# Mutating a minibinder against Anaerostipes rubrerythrin

A tryptophan projects from a helix of Anaerostipes rubrerythrin, offering its broad ring to a binding partner. It belongs to a site made of helices and neighbouring loops, the target here for a helical minibinder of 73 residues. All structures and binding outcomes below come from computation rather than measurement.

Target sequence: MTFSDSYKPAVTDSRPYPPIKVARRNPRYADMIVPALRAQSSELTAITTYIYQNWIFFQKHTSLAETISKIANVEMHHLQMLGTLVTLLGGDPSFAQDTCQCWTGNAPGYTHNIRKAMKDNVEAEEAAANFYLETASKIQDQFVCAVLNRIAMDEKIHAKIFRHYLNNLSC

Starting binder: SLEEVFEEIKKKEKYSSDDFIYLFRELILEAAKEARKSGSEEDRKENFKEALDVAIKKFSEYFDENGFFKKLQ

The two are predicted to dock like this:
Amino acid sequence: MTFSDSYKPAVTDSRPYPPIKVARRNPRYADMIVPALRAQSSELTAITTYIYQNWIFFQKHTSLAETISKIANVEMHHLQMLGTLVTLLGGDPSFAQDTCQCWTGNAPGYTHNIRKAMKDNVEAEEAAANFYLETASKIQDQFVCAVLNRIAMDEKIHAKIFRHYLNNLSC
Amino acid sequence: SLEEVFEEIKKKEKYSSDDFIYLFRELILEAAKEARKSGSEEDRKENFKEALDVAIKKFSEYFDENGFFKKLQ
């Protein structure tokens, strides 16, 4: 069974991204957001996981792999937005830190089992959406919250897309 | 080359979101190209992991030290 070529979902919410600005510098808010850049469940992990999945699934599941590549590009937009936001808040957006645990190539999901990959992607996207919403609920800066809430909308769309693939696998 | 692209972007006073995505995607795709040369699944995974470590370090050197996020349009 293959996924239908007619399934070509939008990979972002239709609304434009809000301006990337802050009401004032707040390094504490930057610290709350930094995990989205480089933790295990970060945008960086999503980007690298989805690029790897595009590569390994392309031959047998071309339409799914193409959609995953588009989602990876959206996550790159998120990474850029969050890095800018952290900088404006007075934080450090760098990925490589000499003094603490750094993101490594072990973080991505490397499974070649497509059912497991889609299940893991649904869980990762739902967790990401919850992280952005919960973080926004703890922040009293309307510009920061708008960015986080808007990113969460994309993550919910990604979770629905991956759930669609998971539910339509023949085995 | 990737370093030629970075040197051109480095000279700009402002970067676009497209510049960021292009460079970052090319860094990761270069890692994928190296991993594709391996014959076994386990070798491909290991080569990709190692190439990612290199790519992320290069990204930090290119962007953090040159204030990339401060130059975004």

Each candidate adds mutations to the parent, meaning the best binder so far. Mutated positions always belong to the binder.

## Ile21→Glu + Glu41→Gln + Lys45→Met

In the starting binder, Ile21 rests against target Met76 and His77, Glu41 against target His112, and Lys45 against target Tyr110.

This variant is predicted to bind less strongly. It has no reliable modelled placement, so its contacts are unknown. A carboxylate may be a poor neighbour for the target's nonpolar Met76, although the other mutations could also be responsible.

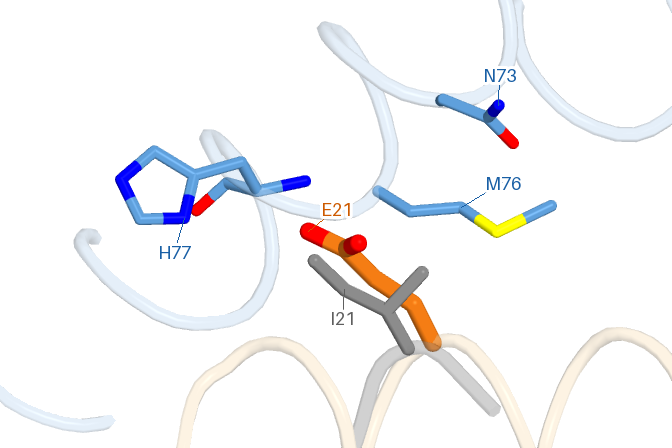
Ile21→Glu beside target Asn73, Met76 and His77, with the old side chain in gray, the new one in orange and target residues in blue. Here and below, any dashes link polar atoms that lie close in one sampled model; some don't hold up in repeat predictions, and the text doesn't count them.

## Phe24→Trp + Lys45→Ser + Ile56→Leu

Phe24 sits in a hydrophobic patch formed by target Leu44, Ile47, Met76 and Leu79. Ile56 meets target Leu44, Phe95 and Trp103, while Lys45 lies against target Tyr110.

If these mutations are introduced, binding is expected to weaken sharply. No dependable complex emerges. Tryptophan may be too bulky for the patch, while leucine's different branching and serine's short reach could disturb packing elsewhere.

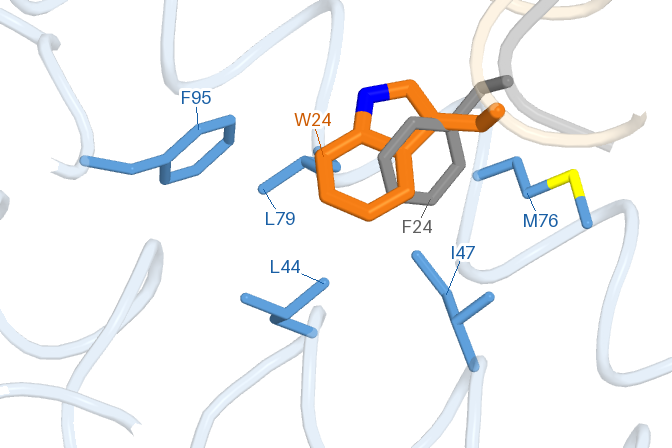
Phe24→Trp among target Leu44, Ile47, Met76, Leu79 and Phe95.

## Ile21→Tyr + Ser60→Asp

Ile21 contacts target Met76 and His77. Ser60, on the binder's third helix, only grazes Ser94 and Ala96 in a target loop.

The predicted outcome for binding is an improvement, and this candidate becomes the parent. Tyr21 keeps the same partners. Asp60 settles against target Ser94, Phe95 and Ala96 and hydrogen bonds to the backbone of the latter two. Carboxylates suit exposed backbone NH groups, which plausibly explains the gain, though the tyrosine may contribute.

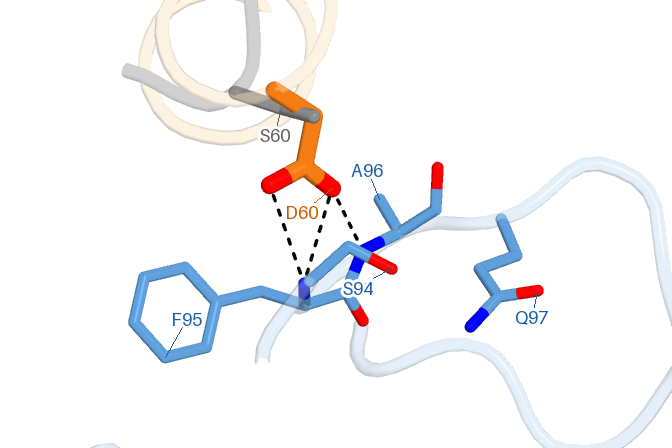
Ser60→Asp beside target Ser94, Phe95, Ala96 and Gln97.

## Phe24→Leu + Phe69→Leu

In the new parent, Phe24 touches target Leu44, Ile47, Met76, Leu79 and Phe95. Phe69, on the fourth helix, covers target Gly83, Thr84, Thr87 and Pro93.

Predicted binding with this pair roughly holds, and the parent stays. Leu24 retains target Leu79 and Phe95, while Leu69 has no stable partner. Target Gln80 gains a hydrogen bond with binder Asp18 and contact with binder Tyr21. These additions may offset the losses, and neither phenylalanine appears indispensable.

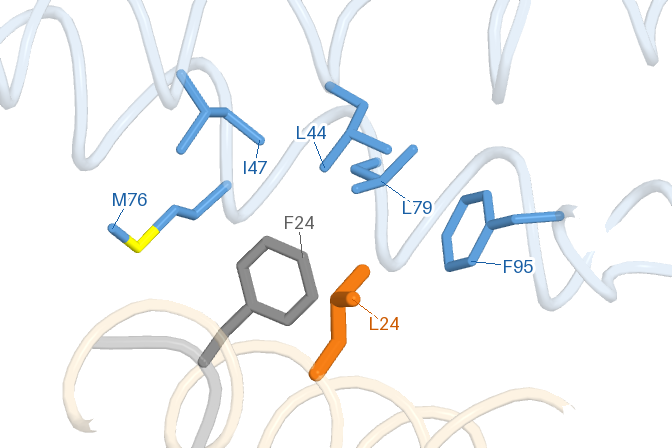
Phe24→Leu with target Leu44, Ile47, Met76, Leu79 and Phe95.

## Glu41→Asp + Asp60→Gly + Phe69→Ile

Glu41 brushes target His112, Asp60 bonds to the backbone of target Phe95 and Ala96, and Phe69 spans target Gly83, Thr84, Thr87 and Pro93.

The variant is predicted to bind less strongly. Asp41 makes fuller contact with target His112, but Gly60 lets go of the loop and Ile69 keeps only target Pro93. The lost hydrogen bonds are a likely cost, and glycine may also loosen the binder's helix.

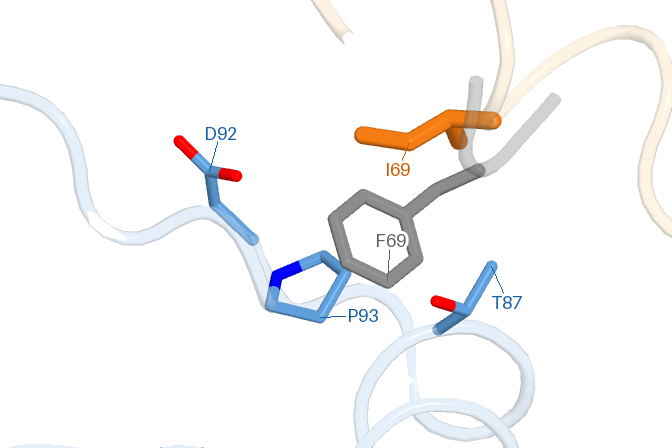
Phe69→Ile near target Thr87, Asp92 and Pro93, with the old binder superimposed on the new pose.

## Ser17→Ala + Phe48→Leu

Ser17 just reaches target Gln80. Phe48 lies among the target's aromatic Tyr52, Trp55 and Tyr110.

If this pair is introduced, modelled binding weakens. Both new residues keep their predecessors' partners, although binder Phe24 loses target Ile47. The contacts explain little here, but leucine may fill the aromatic cluster less well than a flat ring does.

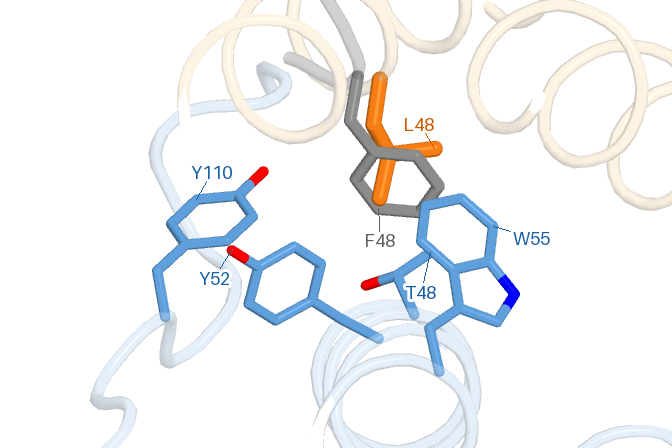
Phe48→Leu among target Thr48, Tyr52, Trp55 and Tyr110.

## Tyr21→Phe + Ala32→Gly + Phe69→Leu

Tyr21 leans on target Met76 and His77, Ala32 skims target Trp55, and Phe69 covers target Gly83, Thr84, Thr87 and Pro93.

The computed outcome is a decline in binding. Phe21 touches target Met76 and Gln80, Leu69 keeps only target Pro93, and binder Leu72 picks up target Thr87. Both Gly32 and binder Ala35 lose target Trp55. Since Phe69→Leu is tolerated in an earlier candidate, suspicion falls more on the missing hydroxyl or on glycine's flexibility within a helix.

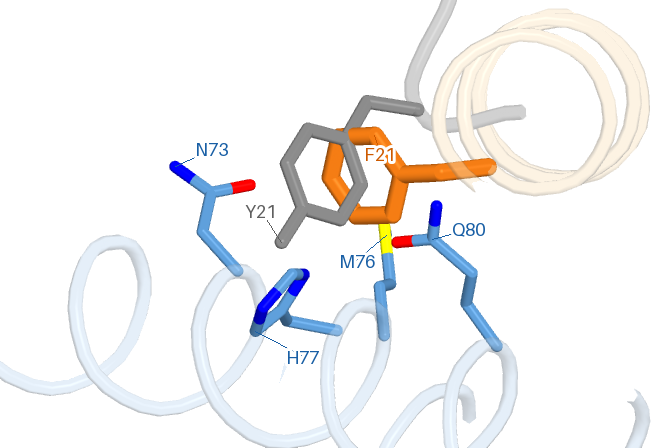
Tyr21→Phe beside target Asn73, Met76, His77 and Gln80.

## Phe20→Ser + Ile28→Glu + Ile56→Glu

Phe20 contacts target Leu79 and Gln80, Ile28 meets target Ile51, and Ile56 nestles against target Leu44, Phe95 and Trp103.

Predicted binding with these mutations worsens greatly, and the binder cannot be placed with confidence. Burying carboxylates against nonpolar residues would strip them of water without supplying polar partners. That probably compounds the loss of hydrophobic surface.

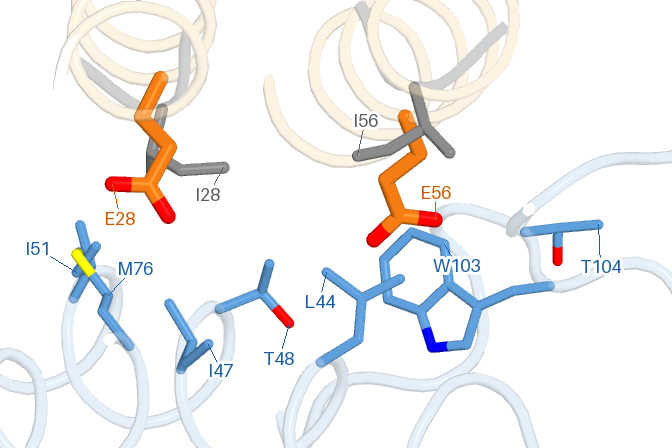
Ile56→Glu and Ile28→Glu overlaid on the parent's pose, near target Leu44, Ile47, Ile51 and Trp103.

## Arg25→Glu + Leu52→Asp + Asn66→Lys

Arg25 lies along target Met76, and Asn66 touches target Thr87. Leu52 fits against target Thr48, Trp103 and Gly105.

This variant is expected to bind far less strongly, and its position on the target is uncertain. A short, charged aspartate seems ill suited to leucine's place beside a tryptophan ring. All three mutations alter charge, however, so the cause cannot be singled out.

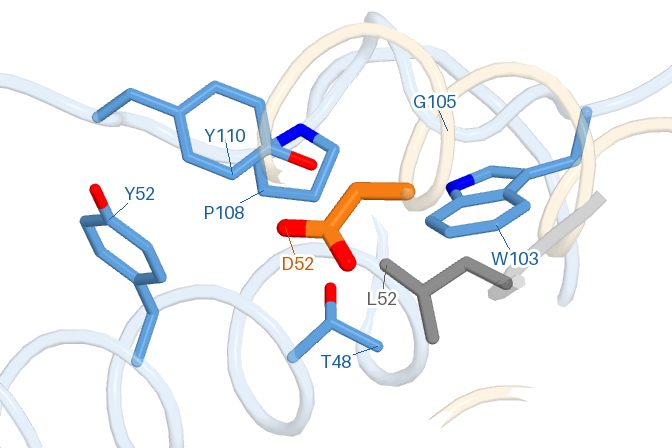
Leu52→Asp overlaid on the parent's pose, near target Thr48, Tyr52, Trp103 and Gly105.

## Phe48→Tyr + Lys49→Glu + Asp60→Ser

Phe48 occupies the target's aromatic cluster, Lys49 contacts target Gly105 and Tyr110, and Asp60 holds the target loop from Ser94 to Ala96.

If these mutations are made, binding is predicted to weaken. Tyr48 keeps the aromatic partners and adds a hydrogen bond to the backbone of target Thr48, while Glu49 keeps the lysine's neighbours. Ser60 touches and bonds to target Ala96 alone. The reduced hold on the loop may matter, and the tyrosine's new bond may not repay the cost of burying its hydroxyl.

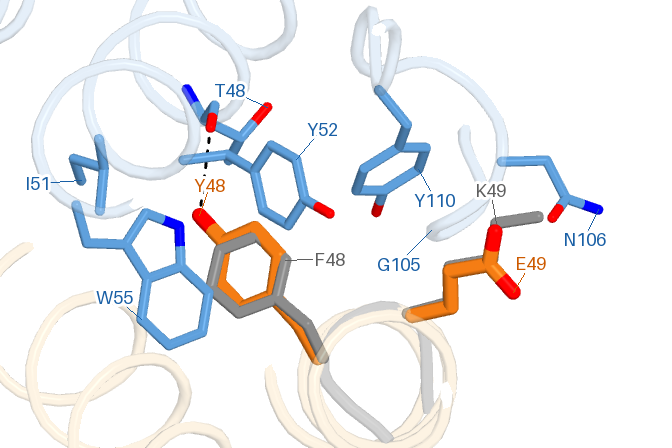
Phe48→Tyr and Lys49→Glu with target Thr48, Tyr52, Trp55, Gly105 and Tyr110.

## Arg44→Met + Phe48→Leu + Asp60→Ile

Arg44 has no lasting target contact in this parent. Phe48 meets target Tyr52, Trp55 and Tyr110, and Asp60 bonds to the target loop's backbone.

Computed binding with this set worsens steeply, leaving no trustworthy structure to inspect. Isoleucine's side chain cannot form hydrogen bonds and leucine lacks a ring, so separate anchors may be failing together.

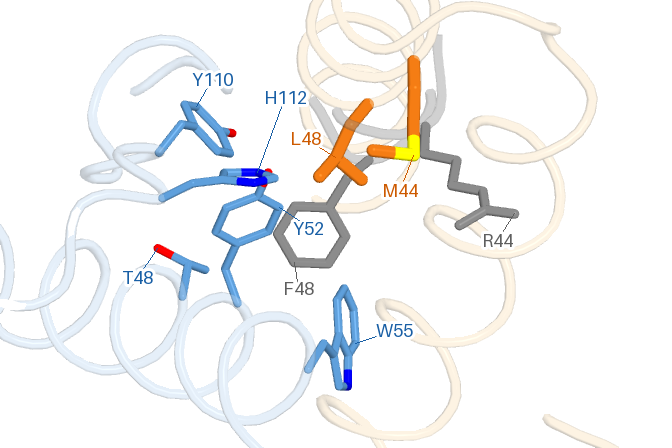
Phe48→Leu and Arg44→Met near target Tyr52, Trp55, Tyr110 and His112.

## Phe24→Leu + Arg44→Gln + Asp64→Arg

Phe24 fills the patch of target Leu44, Ile47, Met76, Leu79 and Phe95. Neither Arg44 nor Asp64 consistently reaches the target.

The variant is predicted to bind more strongly and becomes the parent. Gln44 rests on target Trp55, Arg64 brushes target Ser94 and Ala96, and Leu24 only grazes target Leu79. Binder Ile28 gains target Thr48, and binder Leu29 gains target Ile51, suggesting that the second helix settles differently. Phe24→Leu brings no net gain in its earlier pairing, so the benefit may depend on its companions.

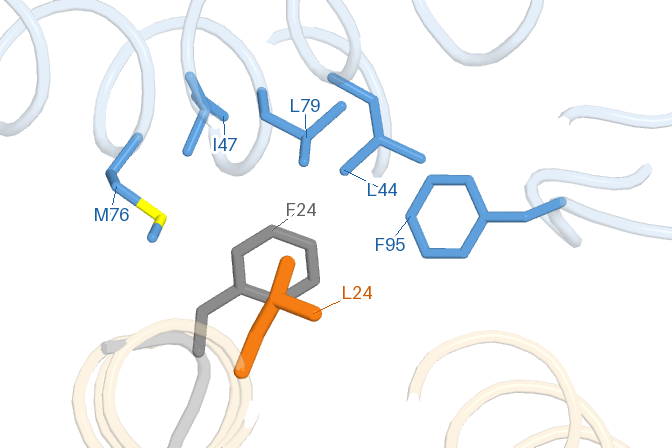
Phe24→Leu beside target Leu44, Ile47, Met76, Leu79 and Phe95.

## Asp18→Glu + Arg25→Phe + Ile28→Leu

Asp18 lightly touches target Gln80. Arg25 hydrogen bonds to target Asn73 and lies on target Met76, while Ile28 contacts target Thr48 and Ile51.

If these mutations are introduced, predicted binding improves, and all three carry forward. Phe25 spreads over target Ile47, Ile51, Asn73 and Met76. Glu18 meets target Gln80 more fully, Leu28 keeps target Thr48, and binder Leu24 gains target Met76. On this largely nonpolar surface, a ring may be worth more than the arginine's hydrogen bond, though its effect is not isolated.

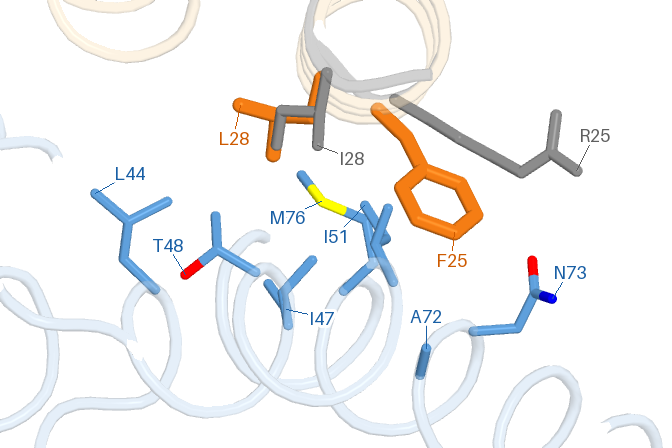
Arg25→Phe and Ile28→Leu with target Ile47, Thr48, Ile51, Asn73 and Met76.

## Arg36→Tyr + Phe48→Ile + Asp53→Thr

Arg36 and Phe48 both touch target Trp55, and Phe48 also meets target Tyr52 and Tyr110. Asp53 hydrogen bonds to the backbone of target Gly105.

The predicted outcome for binding is a large decline. Thr53 preserves the hydrogen bond and adds target Thr104, but neither Tyr36 nor Ile48 holds target Trp55. Binder Phe25 loses target Ile47 and Asn73, and binder Leu29 loses target Ile51. Poorer packing around the tryptophan may unsettle much of the second helix.

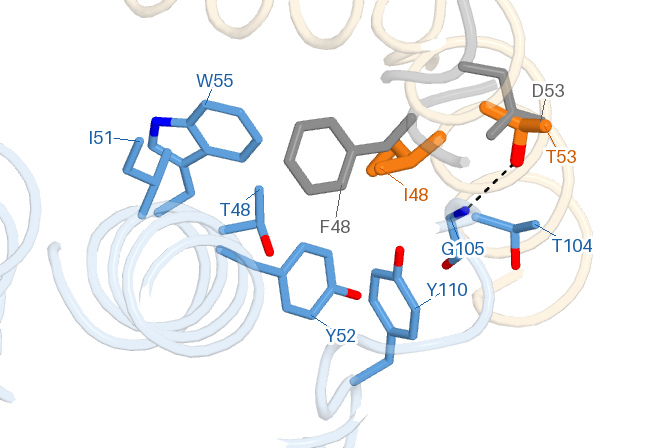
Phe48→Ile and Asp53→Thr near target Tyr52, Trp55, Thr104, Gly105 and Tyr110.

## Lys45→Glu + Leu52→Met

Lys45 rests on target Tyr110, and Leu52 on target Thr48, Trp103 and Gly105.

Modelled binding with this pair worsens. Glu45 keeps its partner, but Met52 loses target Gly105 and binder Ala35 loses target Trp55. New contacts join binder Phe48 to target Ile51 and binder Asp53 to target Thr104. Flexible methionine may fit less snugly than leucine, or the charge reversal may carry a cost that the contacts do not show.

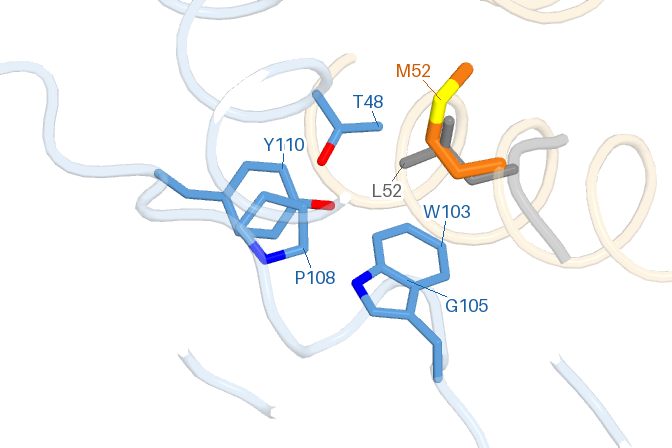
Leu52→Met among target Thr48, Trp103, Gly105, Pro108 and Tyr110.

## Leu23→Gly + Arg36→Lys + Ala51→Asn

Arg36 lies against target Trp55, whereas Leu23 and Ala51 make no sustained contact with the target.

This variant is predicted to bind more strongly and replaces the parent. Lys36 stays on the tryptophan, and Gly23 and Asn51 remain off the interface. Binder Ser17 now touches and hydrogen bonds to target Thr84, and binder Lys45 gains target Tyr52. Binder Phe25 loses target Ile51, and binder Arg64 loses a hydrogen bond to target Ser94. A small repositioning is possible, but the mutated residues' own contacts do not explain the gain.

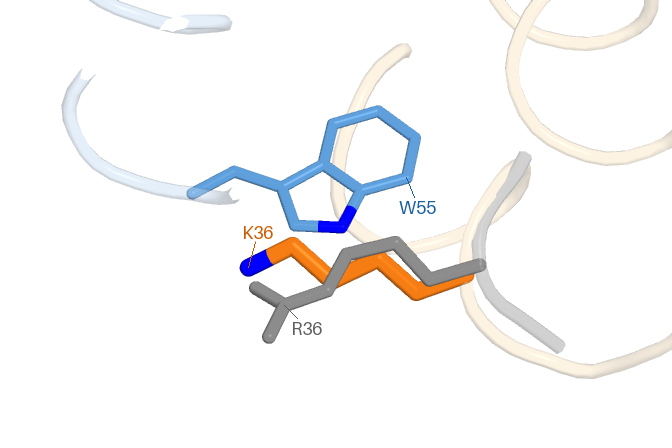
Arg36→Lys beside target Trp55.

## The resulting binder

The Leu23→Gly + Arg36→Lys + Ala51→Asn candidate is the best overall. It inherits Ile21→Tyr + Ser60→Asp, Phe24→Leu + Arg44→Gln + Asp64→Arg, and Asp18→Glu + Arg25→Phe + Ile28→Leu. Its predicted binding is far better than the starting binder's, and its interface is modelled with confidence.

Final binder: SLEEVFEEIKKKEKYSSEDFYYGLFELLLEAAKEAKKSGSEEDQKENFKENLDVAIKKFDEYFRENGFFKKLQ

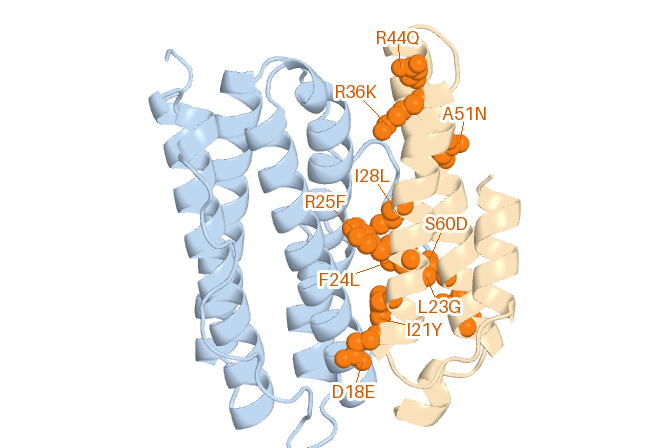
The whole final complex, with the target in pale blue, the binder in pale orange and side chains that differ from the start as orange spheres.

## What this target wants from a binder

The predictions favor a hydrophobic core on the binder's second and third helices, edged with hydrogen bonds. Because every candidate combines mutations, preferences at single positions remain inferences.

On the third helix, they favor Phe48 against target Tyr52, Trp55 and Tyr110, with aliphatic binder Leu52 and Ile56 beside target Trp103. On the second, they favor rings at binder positions 21 and 25 over target Met76, and leucines at binder positions 24, 28 and 29. Target Trp55 is also flanked by the binder's small Ala32 and Ala35 and its longer, polar Lys36 and Gln44.

At the edges, the favored binder offers hydrogen bond acceptors to the target's loop backbone: Asp60 to target Phe95 and Ala96, and Asp53 to target Gly105. Binder Ser17 bonds to target Gln80 and Thr84.

The predictions argue against acidic residues at binder positions 21, 25, 28, 52 and 56, tryptophan at 24, and mutations that loosen packing around target Trp55. Every candidate that replaces binder Phe48 or Asp60 is predicted to bind more weakly, so both are best left in place.